The binder, an antibody Fv, covered a largely helical surface of the bacterial toxin YafO, where hydrophobic side chains lay among charged and polar ones. All structures and outcomes described here came from computational predictions of the interface, and none was measured.

Target sequence: MIRVFTSKLLVEALTPEERQALIADFKQYKAGILPAAFGKDVPYDHAFNLDVIKQEQVRHIHLAESSVGFPVLLTQMKRTSDTHLAYCRGFRNDNCYLLMAILQPNAHQLARSNQVMYQLGVMAQLFRQKF

Starting design: VH: EVQLVESGGGLVQPGGSLRLSCAASGFTLSDYYMHWVRQAPGKGLEWVGAILDLFNLINYADSVKGRFTISADTSKNTAYLQMNSLRAEDTAVYYCARSDLLGLNGGFDYWGQGTLVTVSS VL: DIQMTQSPSSLSASVGDRVTITCRASQVINDSLAWYQQKPGKAPKLLIYAASTLYSGVPSRFSGSGSGTDFTLTISSLQPEDFATYYCQQTYSRNYTFGQGTKVEIK

In silico complex, binder last:
């Protein structure tokens, strides 16, 4: 059973309704059903990323920027946007996930900020020490 | 040493506008939630809104949405509260406060001393 | 919005008394509750966060308990400097609702 946790940062970024919808989509995604809102899913593993981001295996999913989602015929790897969901998987419990932040509007630029990425890396590290 | 200093309060007519400043020292403002909290004379505390500049997050209380705007200027280490369409019920001491992104479970650990806004004909 | 209800609205107590203030949330907020002390003409000061964790520098006579919806601030032996107004605050949702306050006065 997939267990999805949300950071305080994410709770403050979303309404309760938006958070519930995101959690439902994420659970479907990890169960093998690609939601229309979800696109490309890759790690932050570039040479310029902080060691903690790489060590804690922080990933991001590109999110659709329209209410109807990405085009159905577009493959997941081609579903790109500048709005990214940062998340991580548990260390001891591979069925546990932490949703950490939605980076927007310029997610690629935000991901180059050491301040942003340090906060996400520490958040992932703390989660993965428990799970 | 962490300090927050509000300024810009004063007397304003109903329907008027006023801009408050919260000058921060001893920390980088953009790394923290910066909150505005008001207290009407003889009344309790009311949260007004907050900004977390690092993540482009801004939230408002329903009572001020559409009338108030929060912003930050990281080069001046200062947060702002722009108040428009002011009403008598906006009369209060306005505090700025901060909270940590990762710690204190959202508790506001430092507050300014407040600035008085009086909305009166 | 999450409503926070404090009880009592005010109380009178003597130095040395044990004082208990309660706070109830209109929905479950887990341990996301803070307590503040405010003296006249001054900004509030953080006493307790995460329902029961004492903020740095706060005297050990202050304690917090509770989780879920029902929370308590206790002052085990009231001191002269403790006469103030106390506020609870939910830190669970992005609207950061405060209780209406409890004024602690000298008897």
């Amino acid at each position: 059973m997939i267990r999805v946790f949300t950071s305080k940062l994410l709770v403050e970024a979303l309404t309760p309704e938006e958070r519930q919808a995101l959690i439902a989509d994420f659970k479907q995604y990890k169960a093998g059903i690609l939601p229309a809102a979800f696109g490309k899913d890759v790690p932050y593993d570039h040479a310029f990323n902080l060691d903690v981001i790489k060590q804690e295996q922080v990933r991001h999913i590109h999110l659709a920027e329209s209410s109807v989602g990405f085009p159905v015929l577009l493959t997941q790897m081609k579903r790109t946007s500048d709005t990214h969901l940062a998340y991580c998987r548990g260390f001891r419990n591979d069925n546990c996930y932490l949703l950490m932040a939605i980076l927007q509007p310029n997610a690629h630029q935000l991901a180059r900020s050491n301040q942003v990425m340090y906060q996400l890396g520490v958040m992932a590290q703390l989660f993965r020490q428990k799970f | 040493e962490v300090q927050l200093v509000e300024s810009g309060g004063g007397l304003v007519q109903p329907g008027g506008s006023l801009r408050l400043s919260c000058a921060a020292s001893g920390f980088t403002l953009s790394d923290y939630y910066m909150h505005w909290v008001r207290q009407a004379p003889g009344k309790g505390l009311e949260w007004v809104g907050a900004i977390l500049d690092l993540f482009n997050l801004i939230n408002y209380a329903d009572s001020v949405k559409g009338r108030f705007t929060i912003s930050a200027d990281t080069s001046k280490n200062t947060a702002y509260l722009q108040m428009n369409s002011l009403r008598a019920e906006d009369t209060a001491v306005y505090y700025c406060a901060r909270s940590d992104l990762l710690g204190l479970n959202g508790g506001f650990d430092y507050w300014g001393q407040g600035t008085l806004v009086t909305v009166s004909s | 919005d999450i409503q926070m209800t404090q009880s009592p609205s005010s109380l009178s107590a003597s130095v040395g008394d044990r004082v208990t203030i309660t706070c109830r949330a209109s929905q479950v907020i887990n341990d996301s509750l803070a307590w503040y002390q405010q003296k006249p003409g001054k900004a509030p000061k953080l006493l307790i966060y995460a329902a029961s964790t004492l903020y740095s520098g706060v005297p050990s006579r202050f304690s917090g308990s509770g989780s879920g919806t029902d929370f308590t601030l206790t002052i085990s032996s009231l001191q002269p400097e403790d006469f103030a107004t106390y506020y609870c605050q939910q830190t669970y949702s992005r609207n950061y609702t405060f209780g209406q306050g409890t004024k602690v006065e000298i008897k």

Residues were numbered sequentially along each chain, without an antibody numbering scheme. Initially, heavy-chain CDR-H2 and CDR-H3 lay against target Leu9 and the helix bearing Gln115 to Met123. Heavy-chain Tyr33 and Asn59 and light-chain Arg94 and Tyr96 formed hydrogen bonds with the side chain or backbone of target Glu12. The starting sequence served as the initial working design.

The first candidate changed heavy-chain leucine 102 to threonine, in CDR-H3, where the leucine rested against target Val122 and Met123. Predicted affinity fell. No reliable binding arrangement emerged, possibly because the shorter, polar threonine covered this hydrophobic patch poorly.

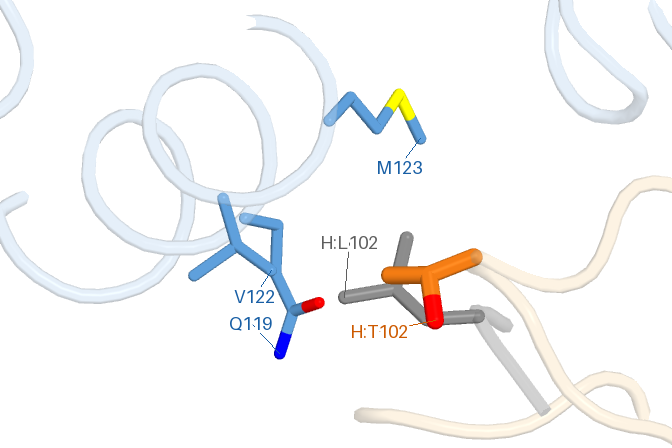
Heavy-chain leucine 102 to threonine near target Gln119, Val122 and Met123, with the old side chain gray, the new one orange and target residues blue. Dashes in these pictures mark polar contacts in a single prediction; some don't hold up in repeat predictions, and the text doesn't count them.

Mutation of heavy-chain aspartate 31 to glycine, in CDR-H1, removed a side chain that hydrogen-bonded to target Gln115. Predicted binding was weaker. Glycine kept no stable contact with the target, suggesting that the polar link had contributed.

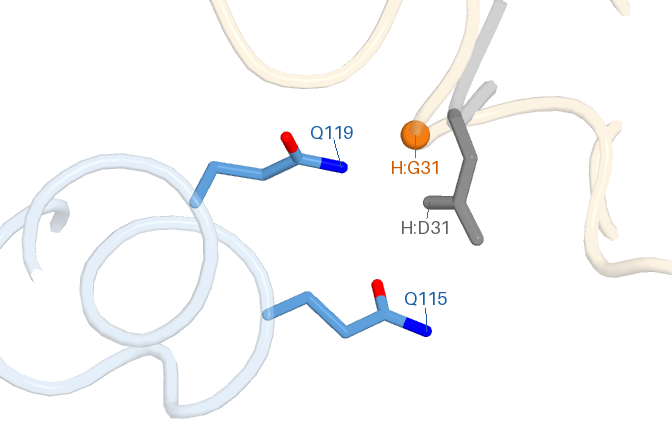
Heavy-chain aspartate 31 to glycine, beside target Gln115 and Gln119.

The next candidate combined two CDR-H2 mutations, heavy-chain asparagine 56 to aspartate and leucine 57 to arginine. Asn56 had hydrogen-bonded to the backbone of target Gln104, and Leu57 had lain against target Ala13. The pair was predicted to be strongly deleterious. The complex could not be modelled reliably, and neither new charge could be singled out as the cause.

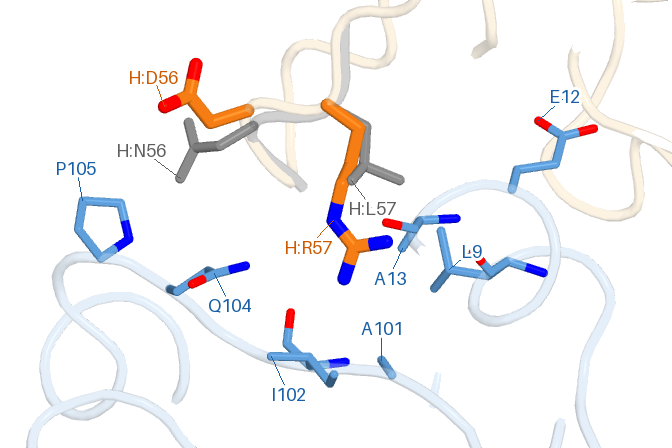
Heavy-chain asparagine 56 to aspartate and leucine 57 to arginine, overlaid on the earlier pose near target Ala13, Ile102 and Gln104.

Three aromatic residues were then introduced together: heavy-chain leucine 54 to phenylalanine, heavy-chain leucine 101 to tryptophan and light-chain arginine 94 to tyrosine. On the target, Leu54 had contacted Gln115 and Val116, Leu101 had contacted Leu9 and Gln119, and Arg94 had bonded to the Glu12 backbone. Predicted affinity fell sharply. The binder's placement became uncertain, perhaps through crowding or loss of the arginine's bond.

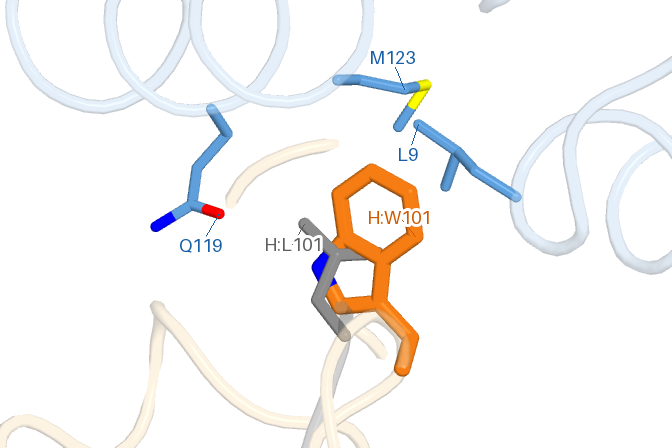
Heavy-chain leucine 101 to tryptophan, overlaid on the earlier pose near target Leu9, Gln119 and Met123.

Heavy-chain leucine 52 to tyrosine altered a CDR-H2 residue that only grazed target Leu9. This candidate far outperformed the starting sequence in silico and became the working design. Tyrosine packed against Leu9 and hydrogen-bonded to target Gln119, its ring and hydroxyl apparently suiting these adjacent nonpolar and polar partners. Heavy-chain Leu54 and Phe55 also gained contact with Gln119, while heavy-chain Leu101 lost it and Leu102 left target Val122.

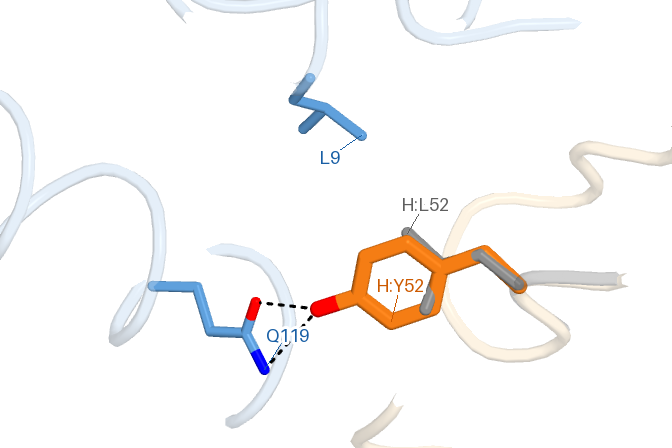
Heavy-chain leucine 52 to tyrosine, with target Leu9 and Gln119.

Heavy-chain leucine 101 to valine shortened a CDR-H3 side chain that now just brushed target Lys8 and Leu9. By the model, the candidate was less likely to bind. Valine settled against Leu9, but heavy-chain Tyr52 and Leu54 lost their interactions with target Gln119, which may have outweighed that gain.

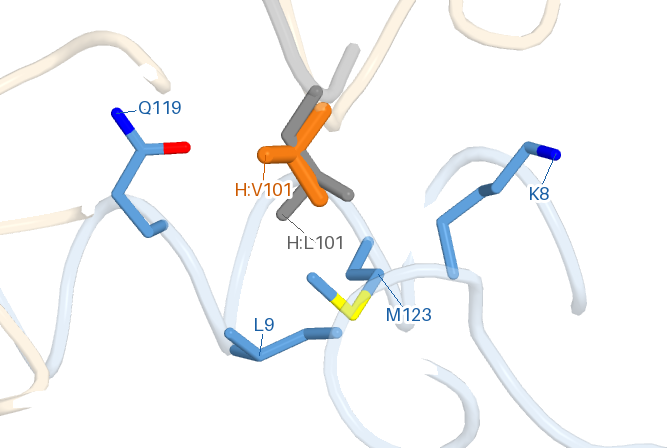
Heavy-chain leucine 101 to valine, near target Lys8, Leu9 and Gln119.

Heavy-chain leucine 57 to arginine was next made alone, replacing the residue that lay against target Ala13. Predicted binding was much weaker. No dependable complex was obtained, suggesting that the loop in this form could not accommodate the long, charged side chain.

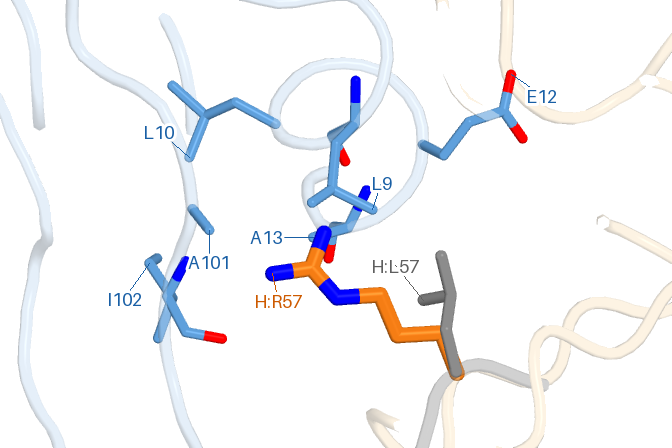
Heavy-chain leucine 57 to arginine, overlaid on the earlier pose near target Glu12, Ala13 and Ile102.

Heavy-chain phenylalanine 55 to valine replaced a CDR-H2 ring that contacted target Leu9, Leu103, Val116, Gln119 and Leu120. The mutation was predicted to be highly deleterious. The binding mode was left unresolved, and valine was probably too short to fill this mostly hydrophobic pocket.

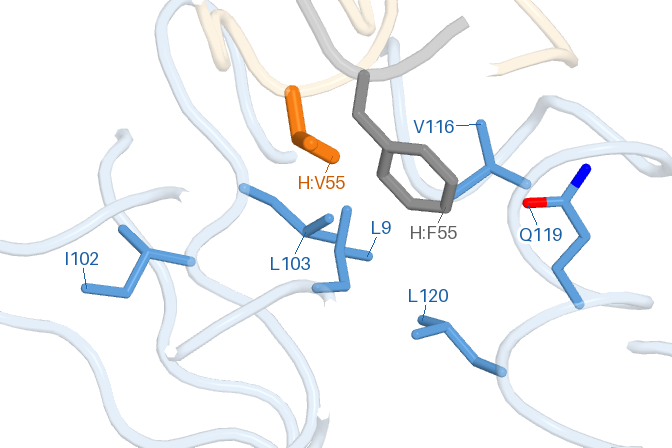
Heavy-chain phenylalanine 55 to valine, among target Leu9, Leu103, Val116 and Leu120.

Another candidate paired heavy-chain leucine 57 to arginine with leucine 101 to valine, at the positions facing target Ala13 and target Lys8 and Leu9, respectively. It underperformed by a wide margin in silico. No trustworthy arrangement was found, consistent with the penalty each mutation had carried alone.

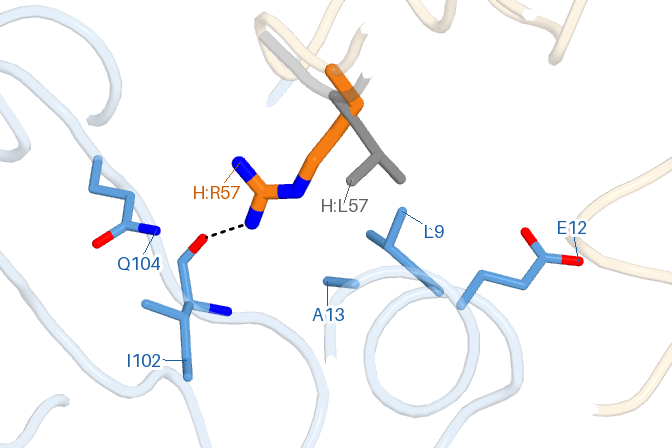
Heavy-chain leucine 57 to arginine, near target Glu12, Ala13, Ile102 and Gln104.

Heavy-chain leucine 54 to phenylalanine, now in isolation, enlarged a CDR-H2 side chain seated against target Gln115, Val116 and Gln119. Predicted affinity dropped steeply. The model could not place the binder with confidence, perhaps because a rigid ring did not fit against this helix.

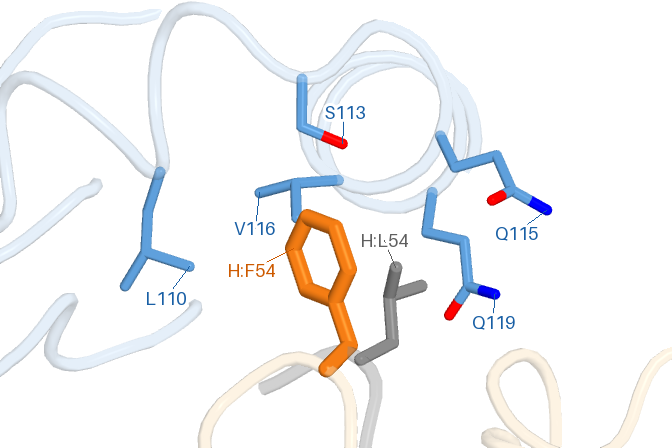
Heavy-chain leucine 54 to phenylalanine, overlaid on the earlier pose near target Gln115, Val116 and Gln119.

The following candidate carried heavy-chain phenylalanine 55 to leucine, glycine 103 to lysine and glycine 106 to serine. Phe55 had occupied the hydrophobic pocket, whereas neither CDR-H3 glycine had made lasting contact. Predicted affinity rose, and all three mutations entered the working design. Leu55 contacted target Leu9, Leu103, Leu110 and Val116, apparently retaining reach that valine lacked. The Ser106 backbone hydrogen-bonded to target Lys8, which Lys103 only skimmed. Heavy-chain Ser30, Asp31 and Tyr33 gained contacts with target Gln115, Gln119 and Leu9, respectively, while heavy-chain Tyr52 and Asn56 lost their hydrogen bonds and Leu54 left Gln119. The gain could not be assigned to any one mutation.

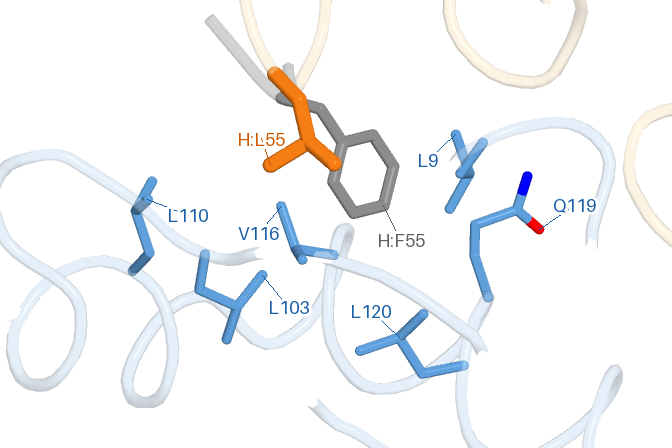
Heavy-chain phenylalanine 55 to leucine, among target Leu9, Leu103, Leu110 and Val116.

Heavy-chain aspartate 31 to glycine was repeated on this background, where Asp31 lay against target Gln119 and bonded to it through its own backbone. The candidate was predicted to bind more weakly. Glycine made only glancing contact with target Gln115 and Gln119. Despite some new contacts elsewhere, heavy-chain Tyr33, Leu102 and Leu104 lost packing against target Leu9, Leu126 and Phe5, respectively, suggesting that the aspartate helped seat the binder.

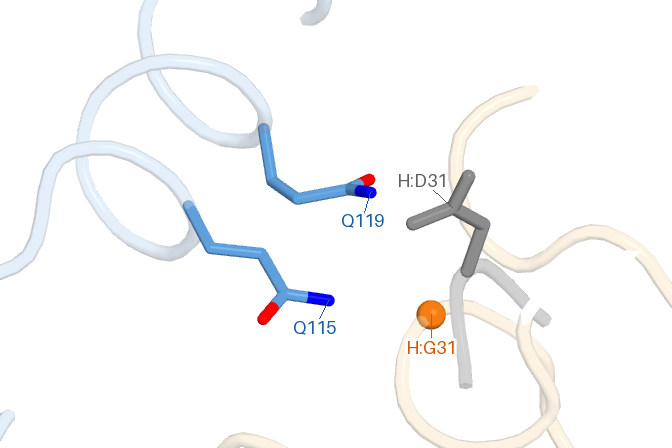
Heavy-chain aspartate 31 to glycine, near target Gln115 and Gln119.

Heavy-chain leucine 57 to arginine and leucine 101 to valine were also combined again, replacing residues that rested on target Ala13 and Leu9. The pair was predicted to be beneficial and joined the working design. Arg57 hydrogen-bonded to the backbone of target Ile102 and Gln104, and Val101 maintained contact with Leu9. Heavy-chain Asp31 and Tyr52 regained bonds to target Gln115 and Gln119, and heavy-chain Leu102 gained packing against Gln119. The reversal for this pair implied a dependence on the three intervening mutations. The smaller Leu55 may have let arginine reach the target backbone, although no candidate isolated this effect.

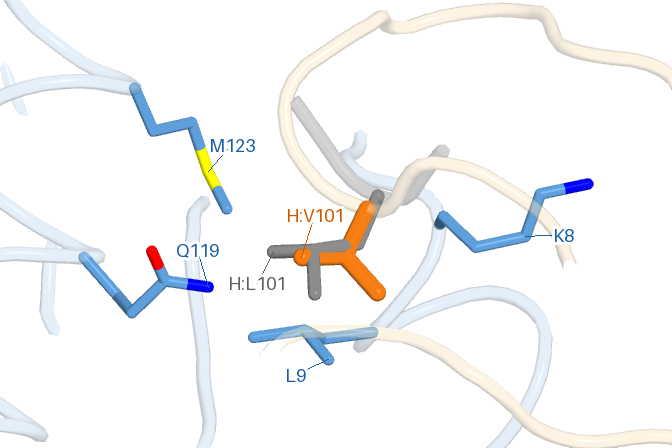
Heavy-chain leucine 101 to valine, beside target Lys8, Leu9, Gln119 and Met123.

Light-chain asparagine 95 to leucine changed a CDR-L3 residue with no persistent target contact. The mutation was predicted to be roughly neutral and was not retained. Leucine likewise stayed clear of the target, which probably explained the result, although light-chain Arg94 gained contact with target Leu14.

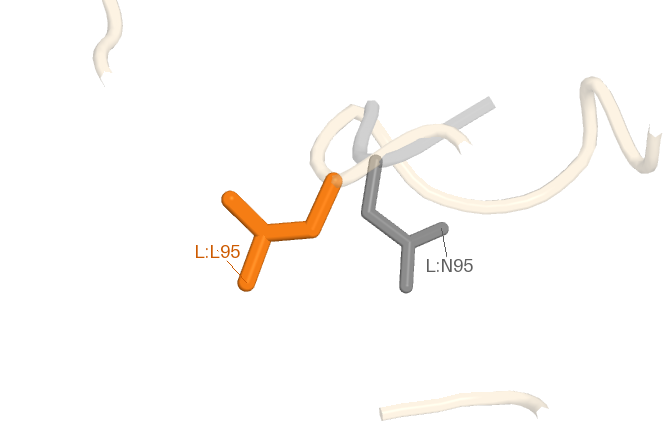
Light-chain asparagine 95 to leucine, with no target residue close enough to be drawn.

A further candidate combined heavy-chain leucine 54 to tyrosine, heavy-chain arginine 57 to tryptophan and light-chain serine 93 to tyrosine. On the target, Leu54 had contacted Gln115, Val116 and Gln119, Arg57 had bonded to the Ile102 and Gln104 backbone, and Ser93 had touched Pro16. By the model, binding was far less likely. No credible complex emerged. A ring at position 54 may again have fitted poorly, but the effects could not be separated.

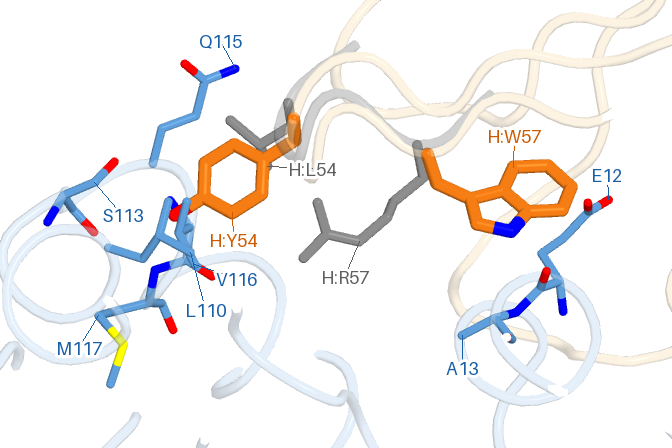
Heavy-chain leucine 54 to tyrosine and arginine 57 to tryptophan, overlaid on the earlier pose near target Ala13, Gln115 and Val116.

Heavy-chain aspartate 31 to phenylalanine was combined with tyrosine 52 to serine. Asp31 had bonded to target Gln115 and Gln119, while Tyr52 had bridged target Leu9 and Gln119. Predicted binding was far weaker. The binder had no well-defined placement, plausibly because phenylalanine lacked a polar side chain and serine could not span the gap.

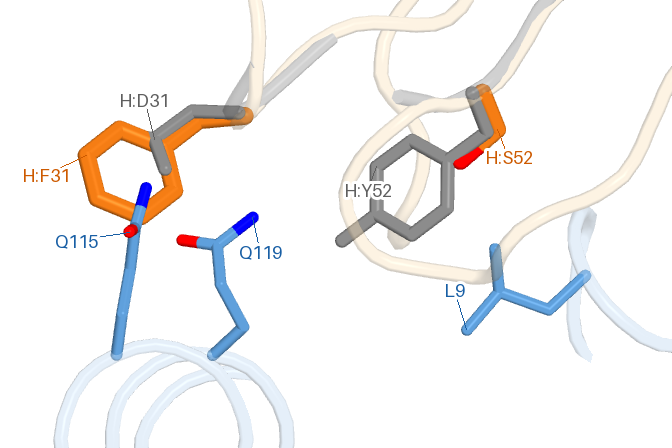
Heavy-chain aspartate 31 to phenylalanine and tyrosine 52 to serine, overlaid on the earlier pose near target Leu9, Gln115 and Gln119.

The best design carried heavy-chain Tyr52, Leu55, Arg57, Val101, Lys103 and Ser106, with the light chain unchanged. Its interface was modelled with confidence, and its predicted binding was much stronger than at the start.

Final design: VH: EVQLVESGGGLVQPGGSLRLSCAASGFTLSDYYMHWVRQAPGKGLEWVGAIYDLLNRINYADSVKGRFTISADTSKNTAYLQMNSLRAEDTAVYYCARSDVLKLNSGFDYWGQGTLVTVSS VL: DIQMTQSPSSLSASVGDRVTITCRASQVINDSLAWYQQKPGKAPKLLIYAASTLYSGVPSRFSGSGSGTDFTLTISSLQPEDFATYYCQQTYSRNYTFGQGTKVEIK

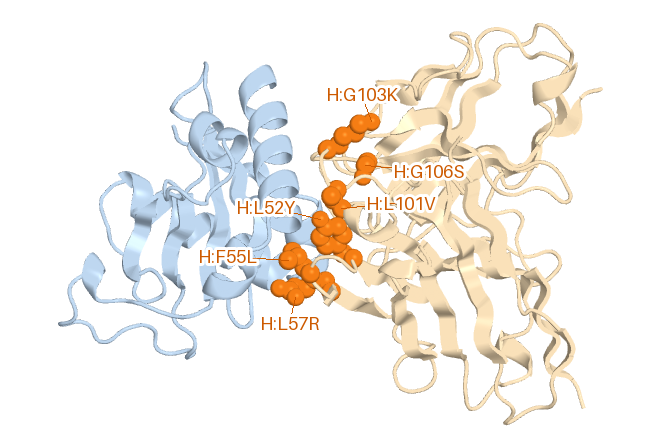
The final complex, with the target pale blue, the binder pale orange and side chains that differ from the start shown as orange spheres.

Overall, the predictions favored hydrophobic packing bordered by hydrogen bonds. In the heavy chain, they favored tyrosine at 52 to bridge target Leu9 and Gln119, aspartate at 31 beside target Gln115 and Gln119, and leucine at 54 against the same helix. Position 55 suited leucine or phenylalanine in the pocket around target Leu103 and Val116, while Leu102 and Leu104 covered target Met123, Leu126, Phe5 and Phe127. Heavy-chain Asn59 and light-chain Arg94 and Tyr96 supplied polar partners for target Glu12. Heavy-chain Arg57 and Val101 were favored only as a pair in the presence of Leu55, Lys103 and Ser106. The heavy-chain changes to avoid, by these predictions, were an aromatic ring at 54, valine at 55, threonine at 102 and removal of the side chain at 31.